# Shaping a minibinder against ribosomal protein uL24

The target is large ribosomal subunit protein uL24: MANILKGDPIVIRRGKERGRRGTVKAVFPRAGMATVEGLNVVKRHTKQQTKQGSMASSQTGGILEKEAPLPISALMYVCTRCNTPTRLRRRQGPNGSQRICAKCGEPARESVKEK

The starting design is a 75-residue minibinder: PPNNGGYMTEAERRVLLERLRRAHERLEEAARRLGGPSEEVRRMLDFMEYMIENGAVSREQVEAFERLTDKVAAQ

Backbone model:
């Protein structure tokens, strides 16, 4: 079970965007990859921009996102209390498995389980 | 020193793109043999196509897609 979840604040640990922070947009557990909002965006020259009037092309080819996925191993959680990159530990709590910041001991953000 | 992450030669980029194209073809064929791609596999195929079209790849990404392809093809 991966400790990085949708909505987590993270920092990129390596590659050309190393040191950049962002929020996880989607996780693909079988592939071991995730996308991060606004990071590692593959720029595609718009085919003459699609003229605005034909903007139905927003779903062309079934590509739903512009961010290229990154290996999860290149991401590290950023604790919102310490504002530092940290590892997460799991602990059983009253509401099920709970992620704990290894540095300050506070639970990670509760937004991980989006209904 | 400008020799860091932007140092990939054109030849290295072409090799990575060829590997990505091959992995895409293999994954697509394997998914068809299994009755069609799952939702996650479909998304990965779309990501690979988009990356190939724009020439935007890294070795780590290609290796990850190859591992996924190998797993699916072994089913």
């Amino acid at each position: 079970m991966a400790n990085i979840l949708k909505g987590d604040p993270i920092v990129i640990r390596r590659g050309k965007e190393r040191g950049r922070r962002g929020t996880v947009k989607a996780v693909f557990p079988r592939a071991g990859m995730a996308t991060v909002e606004g990071l590692n965006v593959v720029k595609r020259h718009t085919k003459q921009q699609t003229k605005q009037g034909s903007m139905a092309s927003s779903q062309t080819g079934g590509i739903l996102e512009k961010e290229a996925p990154l290996p999860i191993s290149a991401l590290m959680y950023v604790c919102t209390r310490c504002n530092t990159p940290t590892r997460l530990r799991r602990r059983q709590g009253p509401n099920g498995s709970q992620r704990i910041c290894a540095k300050c001991g506070e639970p990670a953000r509760e937004s991980v389980k989006e209904k | 020193p400008p020799n860091n992450g932007g140092y990939m030669t054109e030849a290295e980029r072409r090799v990575l793109l060829e590997r990505l194209r091959r992995a895409h073809e293999r994954l697509e064929e394997a998914a068809r043999r299994l009755g069609g791609p799952s939702e996650e596999v479909r998304r990965m195929l779309d990501f690979m196509e988009y990356m190939i079209e724009n020439g935007a790849v890294s070795r780590e990404q290609v290796e990850a897609f190859e591992r996924l392809t190998d797993k699916v093809a072994a089913q």

The site spans several strands and loops of the target. F28, M33 and T35 form a largely nonpolar patch beside the loop that carries R30 and A31. Another part of the site includes V42, R44, L64 and K66 in the strands, while R14, P69 and P71 lie in loops. The binder meets this surface mainly with its second and third helices.

All structures and binding effects here are computed, and none comes from experiment. Each design makes one or more replacements in the template, the best binder so far, and is compared with it.

## Around the target's F28 and R14

E40->V is predicted to bind much more weakly. In the template, E40 on helix 2 lies against the target's F28 and R30 and hydrogen-bonds to the backbone of R30 and A31. A valine side chain cannot form such bonds, which may explain why this design has no reliable placement on the target.

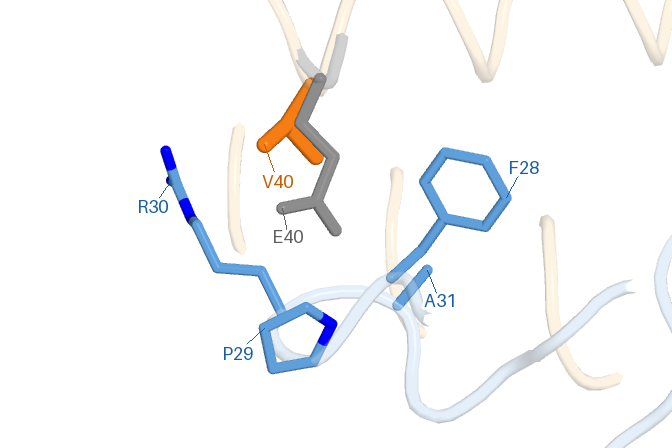
E40->V laid onto the template's pose, with the old side chain in gray, the new one in orange, and the target's F28, P29, R30 and A31 in blue. These views use one predicted model apiece and draw its polar contacts as dashes; the text follows the consensus of the predictions, so the two can differ.

F47->K brings a large predicted loss. F47, also on helix 2, rests its ring against the target's F28, T35 and P69. The lysine design's position is uncertain, but a flexible, charged chain is probably a poor substitute for an aromatic ring on this mostly nonpolar surface.

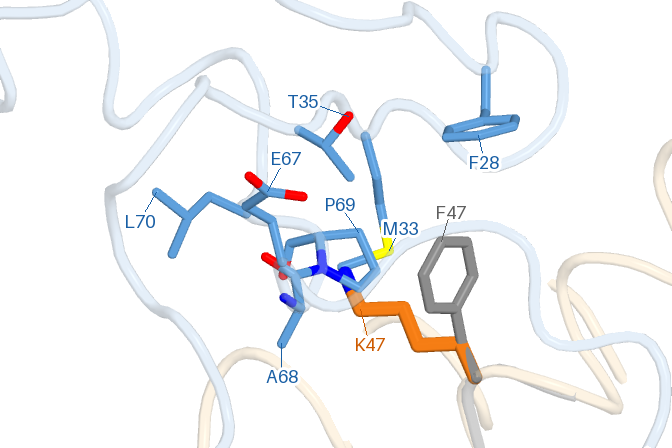
F47->K laid onto the template's pose, near the target's F28, M33, T35 and P69.

E60->K is predicted to impair binding severely. E60 on helix 3 touches the target's P71 and forms a salt bridge with its R14. Lysine reverses the charge, so attraction plausibly turns into repulsion, and no dependable bound arrangement emerges.

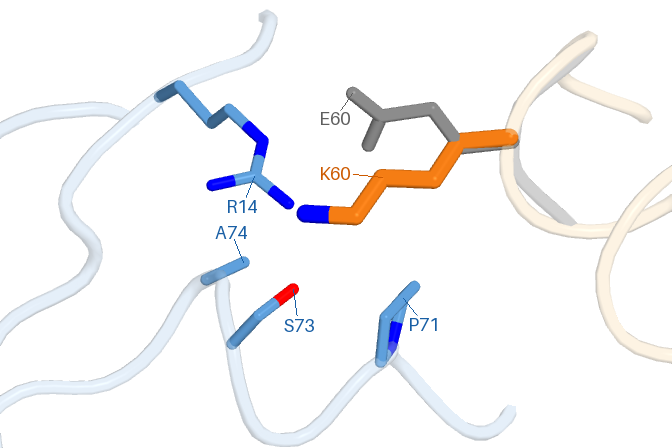
E60->K overlaid on the template's pose, beside the target's R14 and P71.

E40->T/N54->E is predicted to bind more weakly. Threonine is shorter than the glutamate that reaches the target's R30 and A31 backbone, while the second replacement puts a charge where helix 2 meets the target's nonpolar V42. Either could contribute, and the modelled complex is too uncertain to show the new contacts.

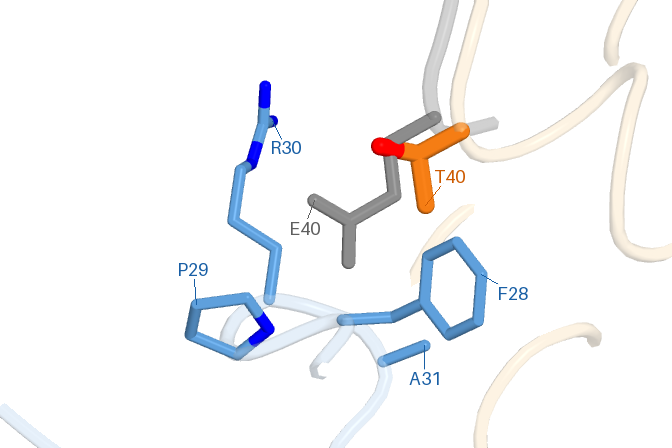
E40->T with the target's F28, P29, R30 and A31.

L68->I gives a large predicted loss. L68 on helix 3 contacts the target's A31. Isoleucine is similarly hydrophobic but branches closer to the backbone, which may disturb the fit or the helix. With no trustworthy placement for this design, the contacts cannot explain the size of the effect.

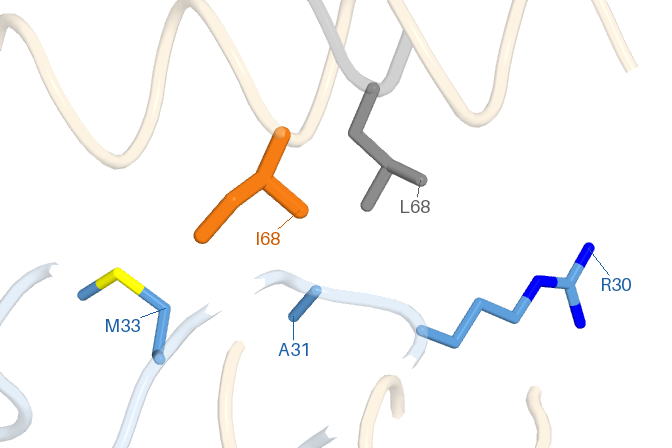
L68->I with the target's R30, A31 and M33.

M44->Q/Q61->R is predicted to bind far more weakly. The template's M44 lies against the target's F28 and A31, and its Q61 hydrogen-bonds to the backbone of the target's P69. The pair makes a hydrophobic contact polar and swaps a neutral amide for a longer, charged group. The binding geometry becomes unclear, and the two effects cannot be separated.

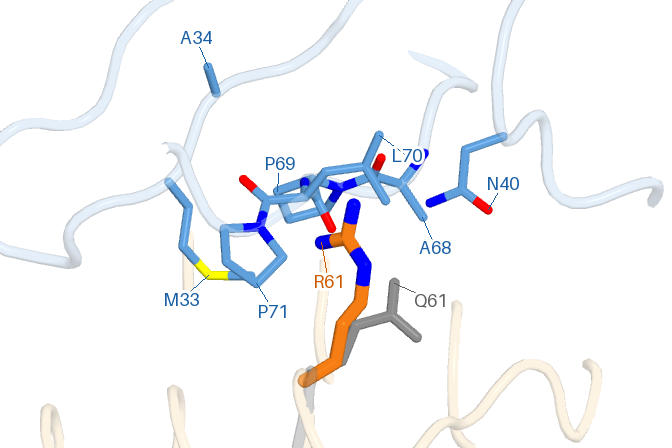
Q61->R laid onto the template's pose, near the target's M33, P69, L70 and P71.

M44->R is predicted to impair binding greatly. This time methionine's contact with the target's F28 and A31 is altered on its own, and the design cannot be placed with confidence. The likely lesson is that this spot suits a nonpolar chain, since shielding a charge from water is costly.

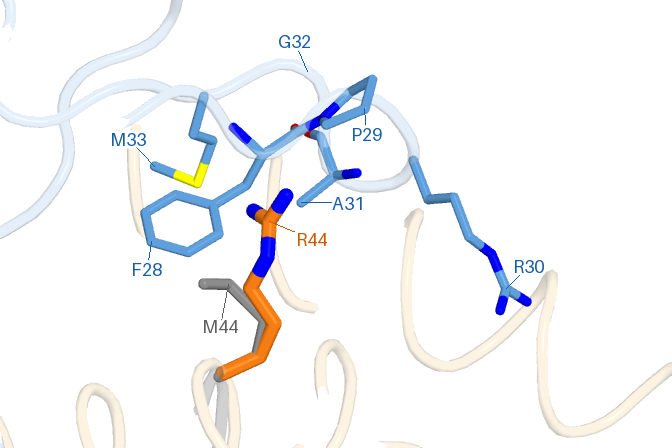
M44->R overlaid on the template's pose, near the target's F28, R30, A31 and M33.

## The strands at V42 and K66

Y50->F is predicted to bind much more tightly and becomes the template. Tyrosine at this helix 2 position contacts the target's I63 and K66, whereas phenylalanine meets V42, L64 and K66. The binder's L68 also gains contact with the target's R30. Removing the hydroxyl probably lets the ring settle among nonpolar side chains without burying a polar group.

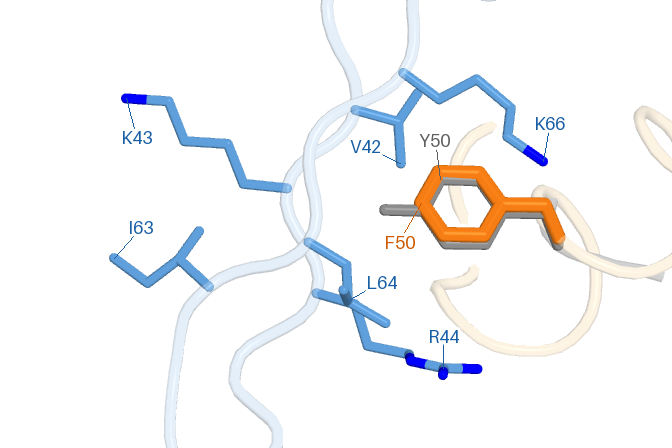
Y50->F with the target's V42, I63, L64 and K66.

## The target's loops and neighboring strands

E40->W/L68->D brings a large predicted loss. Both positions face the target's R30 and A31, E40 through backbone hydrogen bonds and L68 through packing. The design has no well-defined bound position. A bulky ring in place of the carboxylate could be responsible, as could a charge in place of leucine.

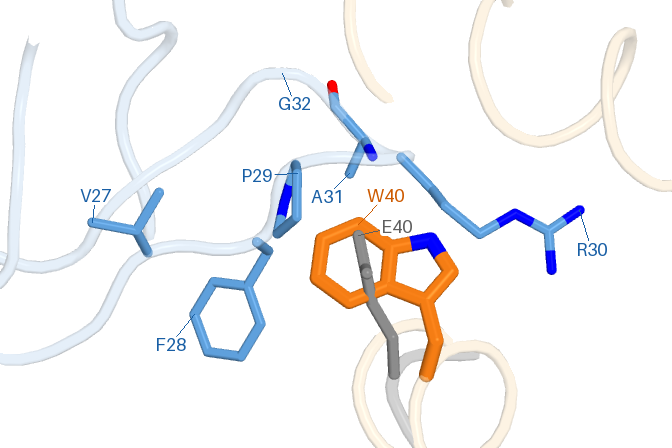
E40->W laid onto the template's pose, beside the target's F28, P29, R30 and A31.

A56->S/E60->D is predicted to improve binding, and both replacements join F50 in the template. In the binder's loop, S56 only grazes the target's V42, which alanine contacts more fully. D60 keeps the salt bridge to the target's R14 and adds contact with P71. Elsewhere, the binder's E53 now meets the target's R44, and its N54 hydrogen-bonds to the backbone of the target's K43. The shorter acid may fit better, but neither replacement can be credited alone.

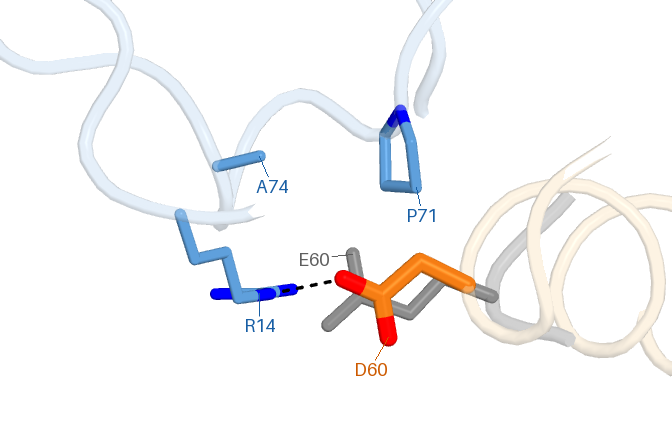
E60->D with the target's R14, P71 and A74.

E40->Q/Q61->V is predicted to bind much more weakly. Glutamine keeps roughly the shape of E40 but lacks its charge, which may weaken the bonds to the target's R30 and A31 backbone. Valine removes the amide of Q61, a residue that bonds to the target's P69 backbone and touches L70. The modelled placement is unreliable, and either change may matter.

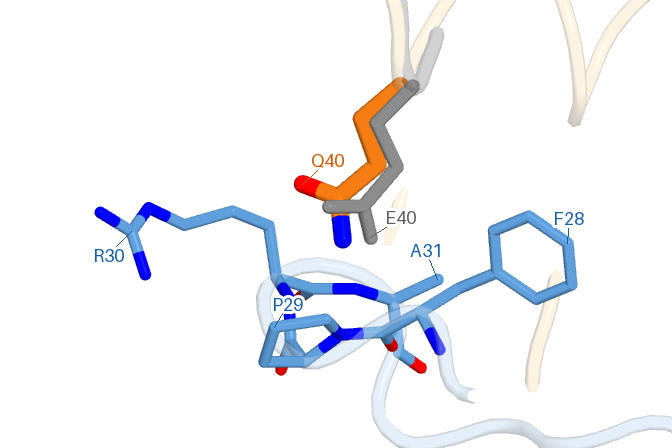
E40->Q overlaid on the template's pose, with the target's F28, P29, R30 and A31.

F65->V causes a large predicted loss. F65 on helix 3 leans on the target's M33, whereas valine makes no lasting contact with the target. The binder's M44 also loses the target's A31, and its F47 loses F28 and T35. New interactions appear, from the binder's E40, F47 and R67 to the target's R30, A68 and A31 respectively, but do not compensate. The large ring may therefore help hold neighboring hydrophobic residues in position.

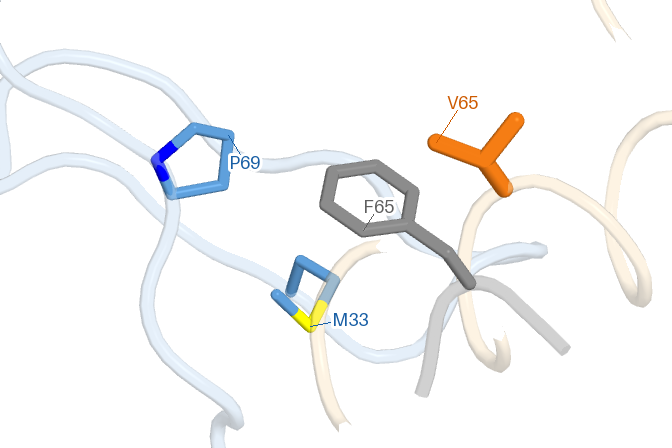
F65->V with the target's M33 and P69.

E40->F/M44->K is predicted to impair binding heavily. It removes the carboxylate that bonds to the target's R30 and A31 backbone, and puts a charge where methionine meets F28 and A31. No convincing complex results, in keeping with the single replacements at these positions.

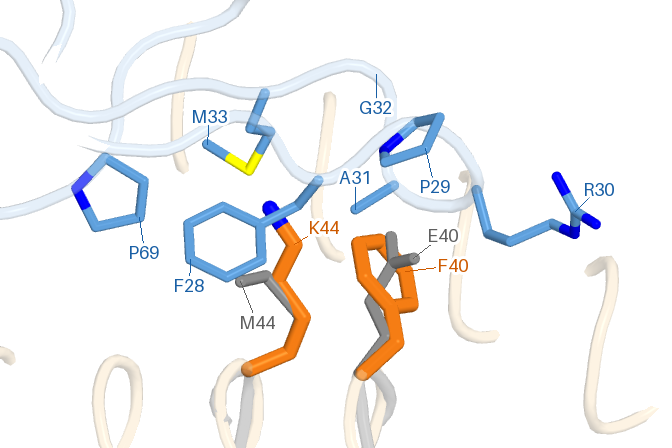
E40->F/M44->K laid onto the template's pose, near the target's F28, R30, A31 and M33.

## The binder's loops and the contacts at R14 and V42

Y7->N leaves predicted binding about the same, and the template keeps Y7. Neither side chain at this loop position holds a steady contact with the target. The binder's D46 and E49 gain salt bridges to the target's R44, while its N54 loses the bond to the K43 backbone. Local contacts do not explain these distant shifts.

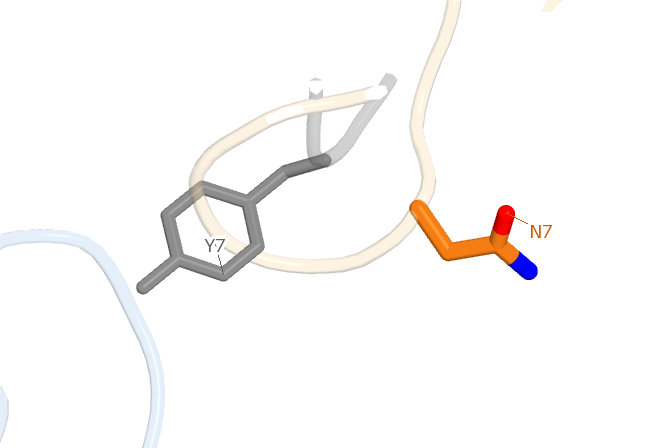
Y7->N with the old binder laid onto the new pose and no target residue close enough to draw.

D60->W is predicted to bind far more weakly. Tryptophan touches the target's L70 and A74 as well as R14 and P71, but the salt bridge to R14 disappears, and the binder's F50 loses the target's L64. Together with E60->K, this suggests that negative charge matters more here than broad contact.

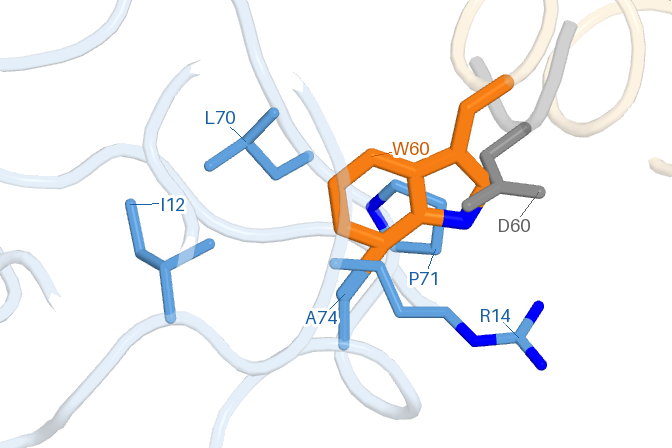
D60->W with the target's R14, L70, P71 and A74.

S56->F/L68->D gives a large predicted loss. A big ring replaces a serine that only brushes the target's V42, and an acid replaces the leucine lying against R30 and A31. Where this design sits is uncertain. Both designs containing L68->D fare badly, though neither isolates it.

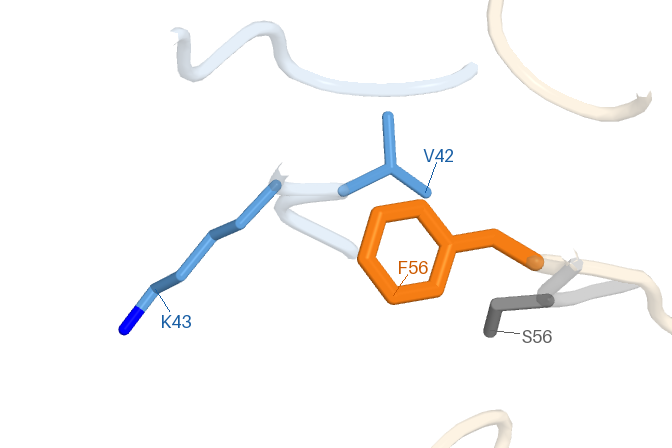
S56->F overlaid on the template's pose, beside the target's V42 and K43.

N54->A is predicted to bind more tightly and is carried into the template. Asparagine contacts the target's V42 and bonds to the K43 backbone, while alanine only skims V42, K43 and R44. The binder's S56 now settles against V42. Alanine may leave room for that approach or stabilize helix 2, so giving up a hydrogen bond need not be a net cost.

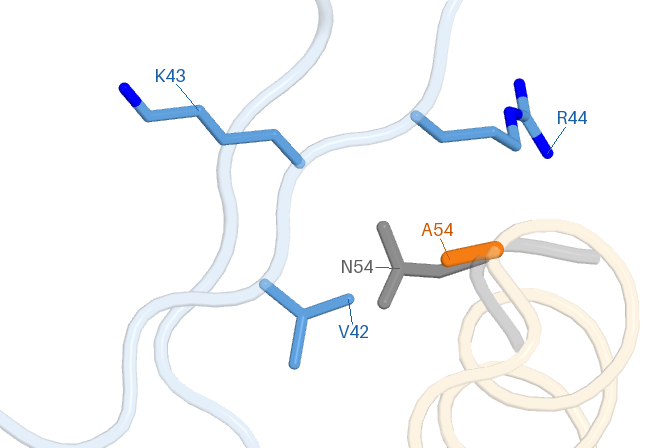
N54->A with the target's V42, K43 and R44.

## The backbone at R30 and A31

E40->V, made in this template, is predicted to impair binding. Glutamate contacts the target's F28, P29 and R30 and bonds to the R30 and A31 backbone, whereas valine makes only glancing contact with R30 and A31. The loss is smaller than in the starting design, perhaps because the rest of the interface now holds the binder in place.

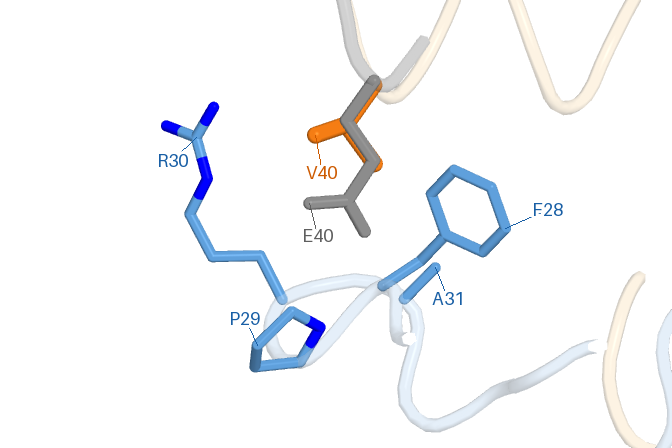
E40->V with the target's F28, P29, R30 and A31.

## The interface as a whole

The best design carries Y50->F/N54->A/A56->S/E60->D and is predicted to bind much more tightly than the start, with a confidently modelled interface.

Its sequence is: PPNNGGYMTEAERRVLLERLRRAHERLEEAARRLGGPSEEVRRMLDFMEFMIEAGSVSRDQVEAFERLTDKVAAQ

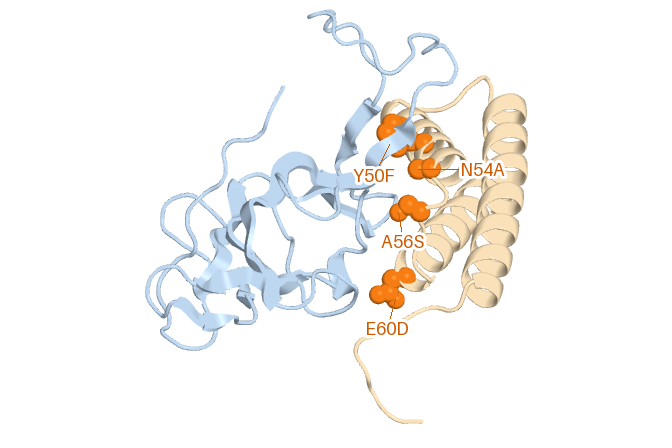
The whole final complex, with the target in pale blue, the binder in pale orange, and the side chains that differ from the start as orange spheres.

The predictions favor a binder with a hydrophobic center: M44 and F47 against the target's F28, a large ring at position 65 against M33, and leucine at 68 beside R30 and A31. At position 50 they prefer phenylalanine to tyrosine for the surface formed by the target's V42, L64 and K66.

Around that center, they favor glutamate at binder position 40 to bond to the target's loop backbone, an acid at 60 to pair with R14, and a small alanine at 54 near V42. The best design also has serine at 56 and a glutamine at 61 that bonds to the target's P69 backbone, although neither position is varied alone.

The predictions argue against positive charge at binder positions 44, 47 and 60, against removing either anchoring acid, and against shrinking F65. Even trading L68 for its isomer is disfavored, which suggests that side chains facing this target need a suitable shape as well as suitable chemistry.